Mutating a nanobody against a bacterial tRNA methyltransferase

The edge of a beta sheet poses a mixed chemical problem. Its backbone offers hydrogen bonds that demand precise alignment, while the side chains around it can be greasy in one spot and charged in the next. Our site was such an edge, flanked by helix and loop, on the tRNA (cytidine(34)-2'-O)-methyltransferase of Alphaproteobacteria. Nothing was measured here, and all structures and outcomes were computed predictions.

The target sequence was: MTMNPTFEIVLFQPEIPPNTGNIIRLCANTGSRLHLIKPLGFDLSNKSLRRAGLDYKKNVEIIIHNNLKSFFEKNSQQNIYMFTKFGNTSYEKVNYKHGDFLLFGSESKGYTDEVFKIMKNRIKIFIPMLPNSRSINLANSVSICLFEAWRQNSFDYFKIMK

The starting nanobody was: QVQLVESGGGLVQAGGSLRLSCAASGSISNIDAMGWYRQAPGKQRELVAAILNGSALIYADSVKGRFTLSRDNAKNTVYLQMNSLKPEDTAVYYCNVVIDDNYWGQGTQVTVSS

This is the structural model for those sequences.
Amino acid sequence: MTMNPTFEIVLFQPEIPPNTGNIIRLCANTGSRLHLIKPLGFDLSNKSLRRAGLDYKKNVEIIIHNNLKSFFEKNSQQNIYMFTKFGNTSYEKVNYKHGDFLLFGSESKGYTDEVFKIMKNRIKIFIPMLPNSRSINLANSVSICLFEAWRQNSFDYFKIMK
Amino acid sequence: QVQLVESGGGLVQAGGSLRLSCAASGSISNIDAMGWYRQAPGKQRELVAAILNGSALIYADSVKGRFTLSRDNAKNTVYLQMNSLKPEDTAVYYCNVVIDDNYWGQGTQVTVSS
């Protein structure tokens, strides 16, 4: 039985297996669905990735997309928030609803120009930091944004089929 | 030594259904992952669907909503129900089981005619 996810987390071309593994666990613990947009910087059979996803009591669904265009063609009617340091809206000032898509860039390169073109009319959101700070780790960025979105929705959740 | 027995492939018309089965036997301790990959002529092998130990279900976007992965832990068997088949689903389908290493089935041909 398929359940409505709390939020949809989207990783554009993620590169570092431990980050994706931590995000898989985060999605399992929050009832969120995970989307991975290829190319990935790792193999899905990677032991670090597999072990980080181990929780036999909780299901998580992961969807692999060949590219951002195919992802967008299927999901263009949804609210998609693009997280980037170049955003002009602080993450906490957005009004999040269950099922919203939260898009994050790759660890070393962020997004390609094509992504910015496709997402031209989408809200670009940033996480505030002290001046001259280095970028926040991908898994931490997802956690910060996901839990703010979930807090706004009273930490309500939909059952995931076991 | 682990043995994989695959079944369920064949020829089907577009819009049809097939159910693939893969049973793992032999020296099995802990199965970290079970699933299916496919390879069409001239293309790289790609993930179709997998289940990670601990219940993470992975689907390629191209099959989400049409294919359903399930497992029977008592039999160490994974099933792939393939509905609404399309000609682009034509490929050799390989069972994959991860224990201490990757184990691969010999492959089963799925051919979807238009």
């Amino acid at each position: 039985m398929t359940m409505n996810p709390t939020f949809e987390i989207v990783l554009f071309q993620p590169e570092i297996p431990p980050n994706t593994g931590n995000i898989i666990r985060l999605c399992a613990n929050t009832g969120s669905r995970l989307h991975l947009i290829k190319p990935l910087g790792f193999d899905l059979s990677n032991k670090s990735l597999r072990r980080a996803g181990l929780d036999y009591k909780k299901n998580v669904e992961i969807i692999i997309h060949n590219n951002l265009k195919s992802f967008f063609e299927k999901n263009s009617q949804q609210n998609i928030y693009m997280f980037t340091k170049f955003g002009n809206t602080s993450y906490e000032k957005v009004n999040y609803k269950h099922g919203d898509f939260l898009l994050f860039g790759s660890e070393s390169k962020g997004y390609t120009d094509e992504v910015f073109k496709i997402m031209k009319n989408r809200i670009k959101i940033f996480i505030p930091m002290l001046p001259n700070s280095r970028s926040i780790n991908l898994a931490n960025s997802v956690s910060i944004c996901l839990f703010e979105a979930w807090r706004q929705n009273s930490f309500d959740y939909f059952k995931i089929m076991k | 030594q682990v043995q994989l027995v695959e079944s369920g492939g064949g020829l089907v018309q577009a819009g049809g259904s097939l159910r693939l089965s893969c049973a793992a036997s032999g020296s099995i301790s802990n199965i970290d992952a079970m699933g299916w990959y496919r390879q069409a002529p001239g293309k790289q092998r790609e993930l179709v669907a997998a289940i990670l130990n601990g219940s993470a279900l992975i689907y390629a976007d191209s099959v989400k909503g049409r294919f359903t992965l399930s497992r029977d832990n008592a039999k160490n068997t994974v099933y792939l129900q393939m509905n609404s088949l399309k000609p682009e689903d034509t490929a050799v389908y390989y069972c994959n089981v991860v224990i201490d290493d990757n184990y691969w089935g010999q492959g089963t041909q799925v051919t979807v005619s238009s």

Residues were numbered sequentially along each chain, not by an antibody scheme. In the starting model, the binder's CDR2 lay alongside a target strand, with Leu57 and Tyr59 making backbone hydrogen bonds along the target's Val60, Ile62 and Ile64. The binder's framework residues Asp61 and Lys64 formed salt bridges to the target's Lys74 and Glu61, respectively.

The first variant carried Asp100→Glu in CDR3, where the aspartate had no lasting contact with the target. Predicted affinity was essentially unchanged. The glutamate found no steady partner either, although binder Leu47 now met target Leu44. The starting sequence remained the working design.

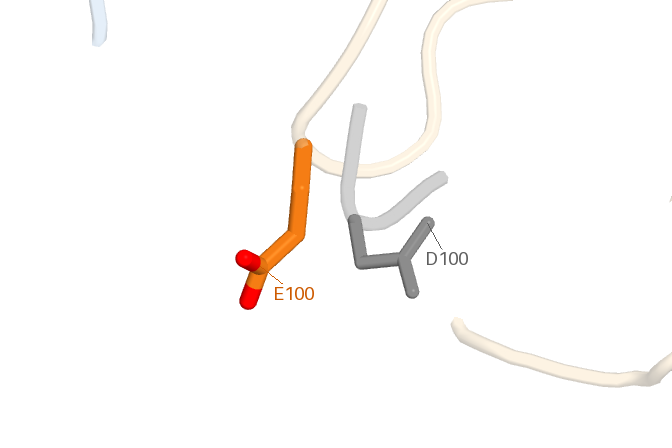
Asp100→Glu, with the old side chain in gray and the new in orange; target residues, blue in other close-ups, are too distant to appear. Throughout, dashed lines are the polar contacts of just the one model drawn; the text counts only contacts that most of the models share.

Ile58→Gly removed a CDR2 side chain that rested against the target's Ile62 and Ile64. It was computed to be strongly unfavorable, and the nanobody could no longer be placed reliably. Glycine probably both gave up the hydrophobic contact and loosened the pairing strand.

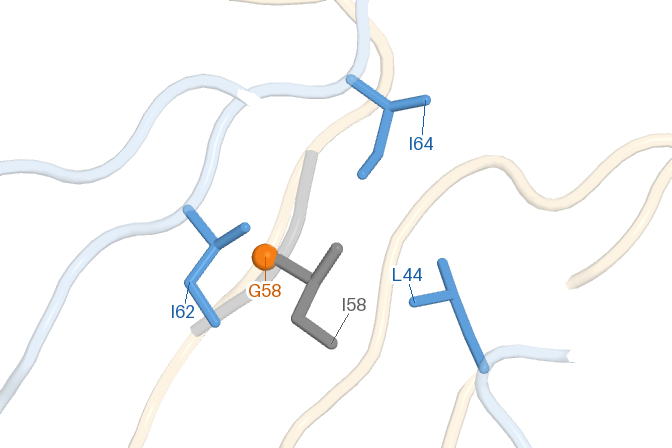
Ile58→Gly, overlaid on the earlier design's pose, with target Leu44, Ile62 and Ile64.

Asp32→Glu/Leu52→Met changed a CDR1 residue and a CDR2 residue that both touched target Arg50, the aspartate through a salt bridge. This variant ranked higher and became the working design. Glu32 kept the bridge, Met52 reached target Leu54 as well as Arg50, and binder Asn53 gained a hydrogen bond to the Arg50 backbone. Flexible methionine may have fitted this surface better, though this comparison alone could not divide the credit.

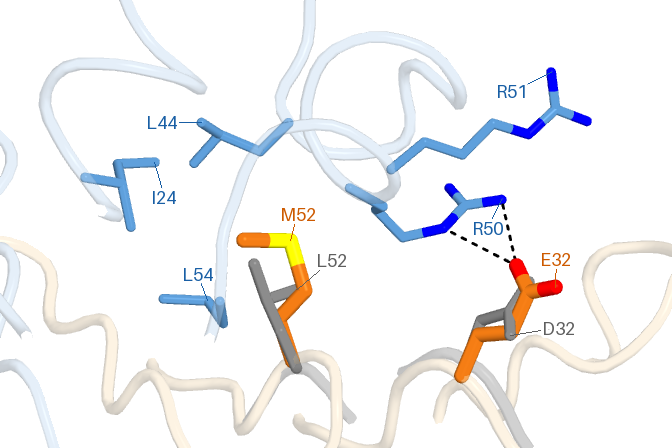
Asp32→Glu/Leu52→Met, with target Ile24, Leu44, Arg50, Arg51 and Leu54.

In Ala56→Tyr/Leu57→Lys, the alanine had touched target Leu54, and the leucine's backbone had paired with target Val60 and Ile62. Predicted affinity decreased sharply. Lys57 preserved the pairing, and the tyrosine reached the target's Ile24, Gly53, Val60 and Ile62 and hydrogen-bonded to its Leu49 backbone. However, binder Ser55 lost its backbone bond to Val60, and binder Lys64 its packing against target Glu61. The bulky ring may have pried the strands out of alignment, but the lysine could also have been responsible.

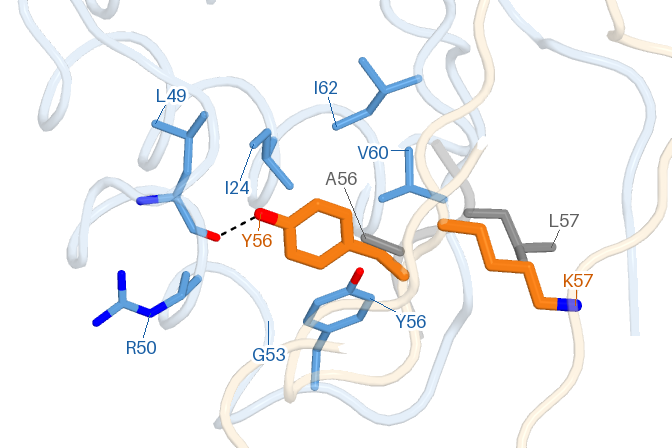
Ala56→Tyr/Leu57→Lys, among target residues including Ile24, Leu49, Gly53, Val60 and Ile62.

Met52→Ile put a branched side chain where methionine had spanned the target's Arg50 and Leu54. The variant scored below the working design. Isoleucine touched only Arg50, as leucine had, which suggested that reach mattered here beyond simple hydrophobicity.

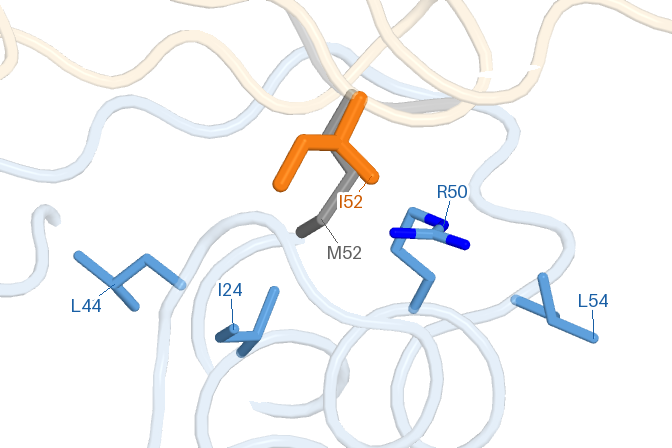
Met52→Ile, with target Ile24, Leu44, Arg50 and Leu54.

Asp100→Leu replaced an acid that only grazed target Lys47. This mutation was predicted to impair binding severely. Leucine made no persistent contact, and the backbone bond between binder Ser55 and target Val60 disappeared. Local contacts did not explain so large an effect. Since glutamate had been tolerated, negative charge near this basic part of the target may have been useful.

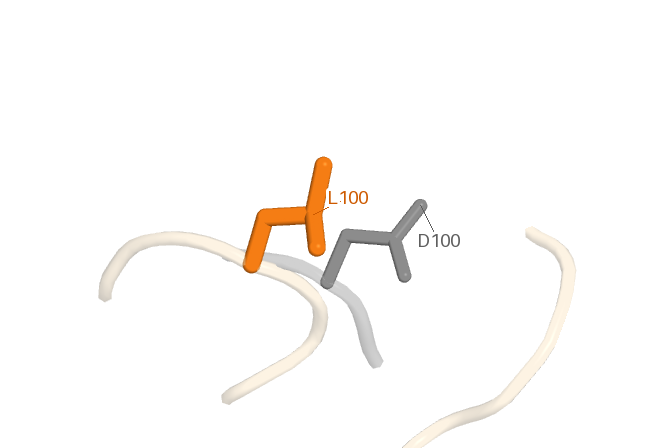
Asp100→Leu, with no target residue near enough to be drawn.

Ser55→Pro altered a CDR2 residue whose backbone bonded to target Val60. It ranked far lower. Proline kept that bond and even touched the target's Lys58 and Asn59, but binder Asn53 lost its hydrogen bond to the target's Arg50 backbone. The rigid ring plausibly distorted the turn leading into the strand.

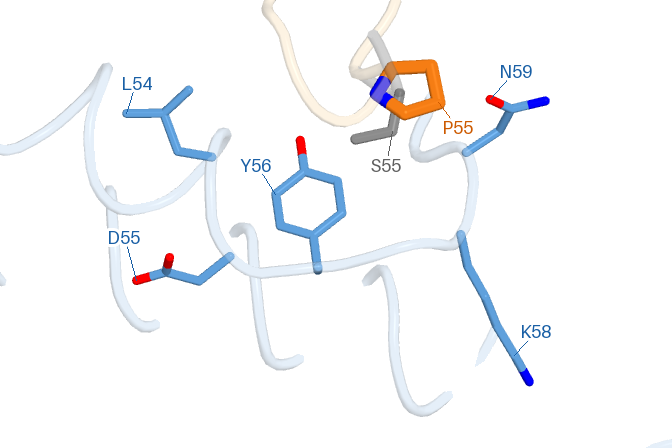
Ser55→Pro, with target Leu54, Asp55, Tyr56, Lys58 and Asn59.

Leu57→Phe changed a residue that had engaged the target's Val60 and Ile62 through its backbone alone. Predicted affinity increased, and the mutation joined the working design. With the pairing intact, the phenylalanine also lay against target Asn59, so its broad ring probably supplied packing that leucine had not.

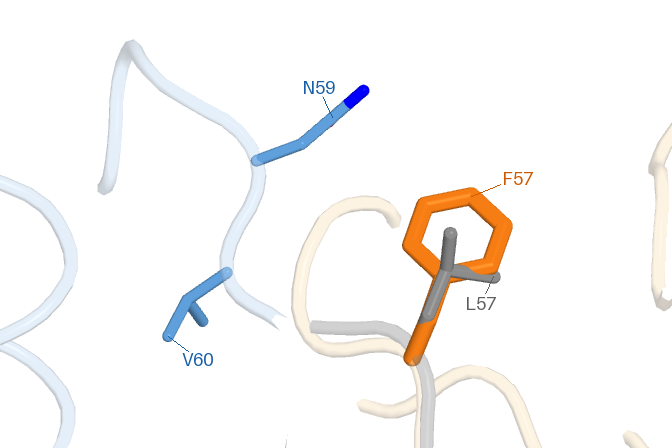
Leu57→Phe, beside target Asn59 and Val60.

Glu32→Asp restored the original acid at the salt bridge with target Arg50. The variant ranked about level, and Glu32 stayed. Aspartate made the same bridge, so either length seemed to serve. By inference, Met52 had provided most of the earlier paired gain.

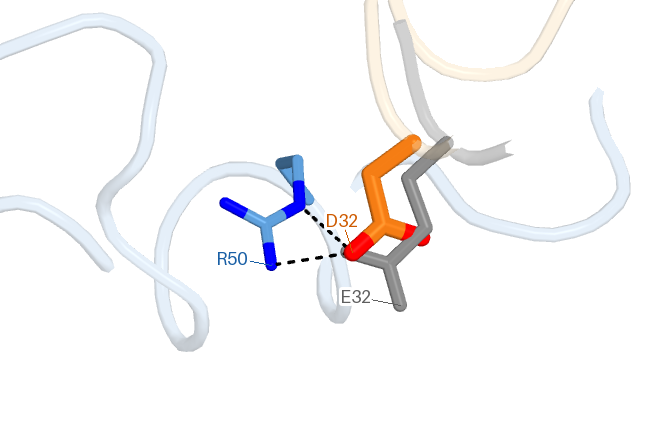
Glu32→Asp, beside target Arg50.

Phe57→Ala cut the ring lying on target Asn59 back to a methyl group. It scored far below the working design, and no dependable binding pose emerged. Alanine could in principle make the same backbone bonds, so a large side chain, leucine or preferably phenylalanine, may have been needed to shield them or steady the strand.

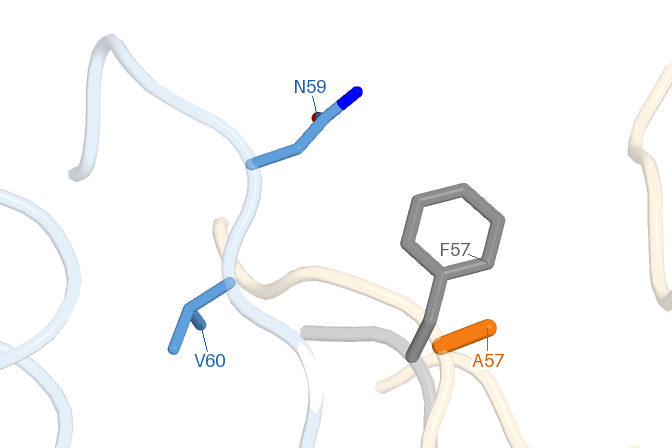
Phe57→Ala, overlaid on the earlier design's pose, with target Asn59 and Val60.

Asn102→Ser shortened a CDR3 residue that just brushed target Ser45. The mutation was computed to be neutral and was not kept. Serine had no stable contact, suggesting that the original one had contributed little.

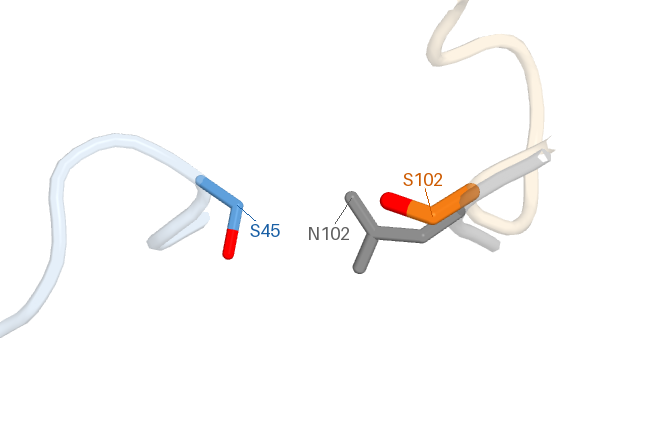
Asn102→Ser, near target Ser45.

Val98→Ile added a carbon to a CDR3 side chain in marginal contact with target Arg50. It was predicted to improve binding and was carried forward. Isoleucine settled against target Leu44, and the extra length likely let CDR3 join the hydrophobic patch beside the strand.

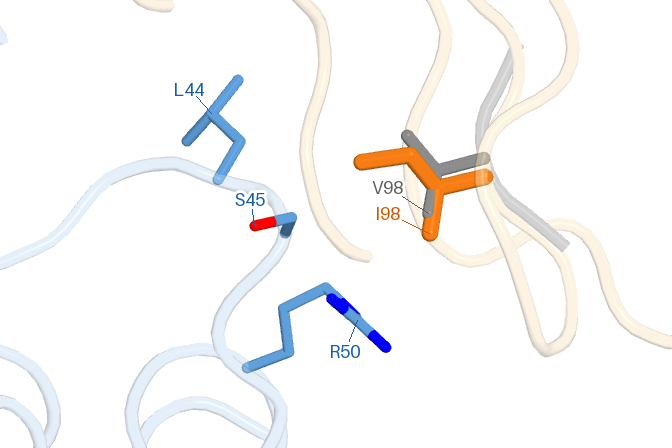
Val98→Ile, with target Leu44, Ser45 and Arg50.

Ile98→Ser then placed a small polar residue at that contact with target Leu44. Predicted affinity decreased. Serine touched target Arg50 instead, and binder Asp100 gained a salt bridge to target Arg51. Apparently the new ion pair did not repay the lost hydrophobic packing.

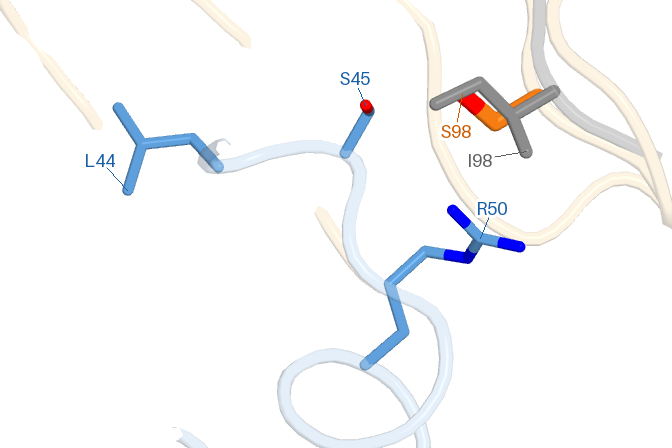
Ile98→Ser, with target Leu44, Ser45 and Arg50.

Ser55→Ala/Ile98→Val changed the serine, which by then touched target Tyr56 besides bonding to Val60, together with the isoleucine on target Leu44. The pair was computed to be unfavorable. Alanine held the backbone bond but lost the tyrosine contact, while valine again only skimmed target Arg50. Undoing the gain at position 98 could have explained the result, leaving alanine's own effect uncertain.

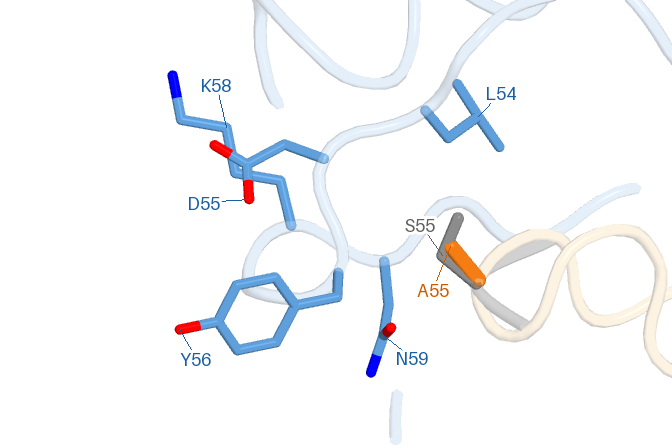
The Ser55→Ala mutation, with target Leu54, Asp55, Tyr56, Lys58 and Asn59.

Gly54→Pro stiffened CDR2 at a glycine that scarcely reached target Asn59. The variant scored on a par with the working design and was not adopted. Proline met the target's Leu54 and Tyr56, while binder Ser55 left that tyrosine to contact Asn59 and hydrogen-bond to it. Gains and losses may have cancelled, in contrast to proline at the neighboring position.

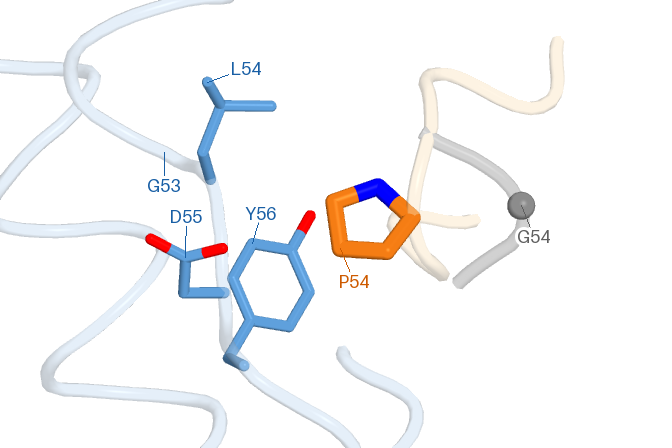
Gly54→Pro, with target Gly53, Leu54, Asp55 and Tyr56.

Ser29→Asp added a charge at a CDR1 position with no regular target partner. Predicted affinity hardly moved, and serine was retained. The aspartate also stayed unengaged, which probably explained the indifference, although binder Ser55 lost its contact with target Tyr56.

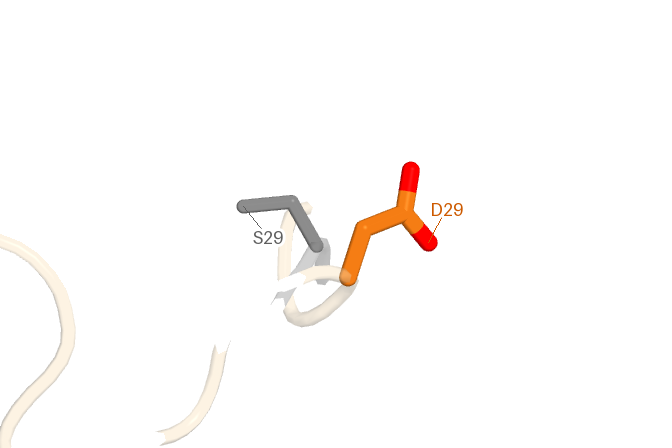
Ser29→Asp, with no target residue within drawing range.

The best design overall was therefore Asp32→Glu/Leu52→Met/Leu57→Phe/Val98→Ile. It ranked far higher than the start, and its interface was predicted with confidence.

Its sequence was: QVQLVESGGGLVQAGGSLRLSCAASGSISNIEAMGWYRQAPGKQRELVAAIMNGSAFIYADSVKGRFTLSRDNAKNTVYLQMNSLKPEDTAVYYCNVIIDDNYWGQGTQVTVSS

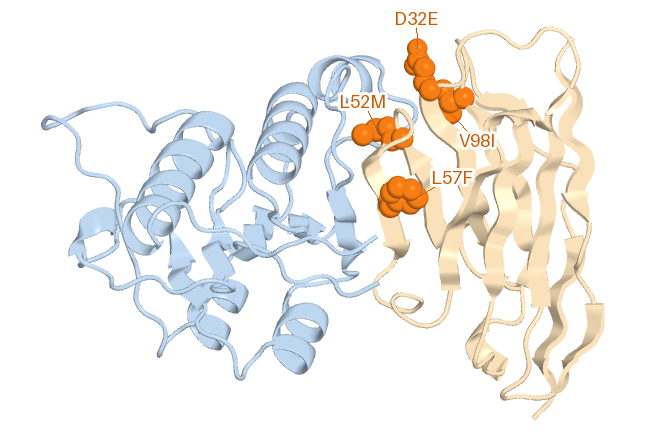
The final complex, with the target in pale blue, the binder in pale orange and the side chains that differ from the start as orange spheres.

What the predictions favored was a binder that paired with the target's strand and supported that pairing with well-fitted side chains. The backbones of binder Ser55, Phe57, Tyr59 and Asp61 ran along target Val60, Ile62 and Ile64. Position 57 did best with an aromatic ring against target Asn59, and position 58 called for a hydrophobic side chain, with isoleucine covering target Leu44, Ile62 and Ile64. Position 98 preferred isoleucine, long enough to reach that same Leu44. Position 52 preferred flexible methionine, which in the final model lay against target Leu49 and Arg50.

Around this core, either acid at binder position 32 suited target Arg50, whose backbone also bonded to binder Asn53. The framework salt bridges from Asp61 and Lys64 were still present, though no mutation tested them. Binder positions 29, 54 and 102 tolerated the substitutions tried.

The predictions disfavored shrinking the binder's side chains at 57, 58 or 98, placing isoleucine at 52 or proline at 55, exchanging the acid at 100 for leucine, and combining tyrosine at 56 with lysine at 57. Added contacts did not guarantee a predicted gain, and the favored variants extended the packing while leaving the existing hydrogen bonds in place.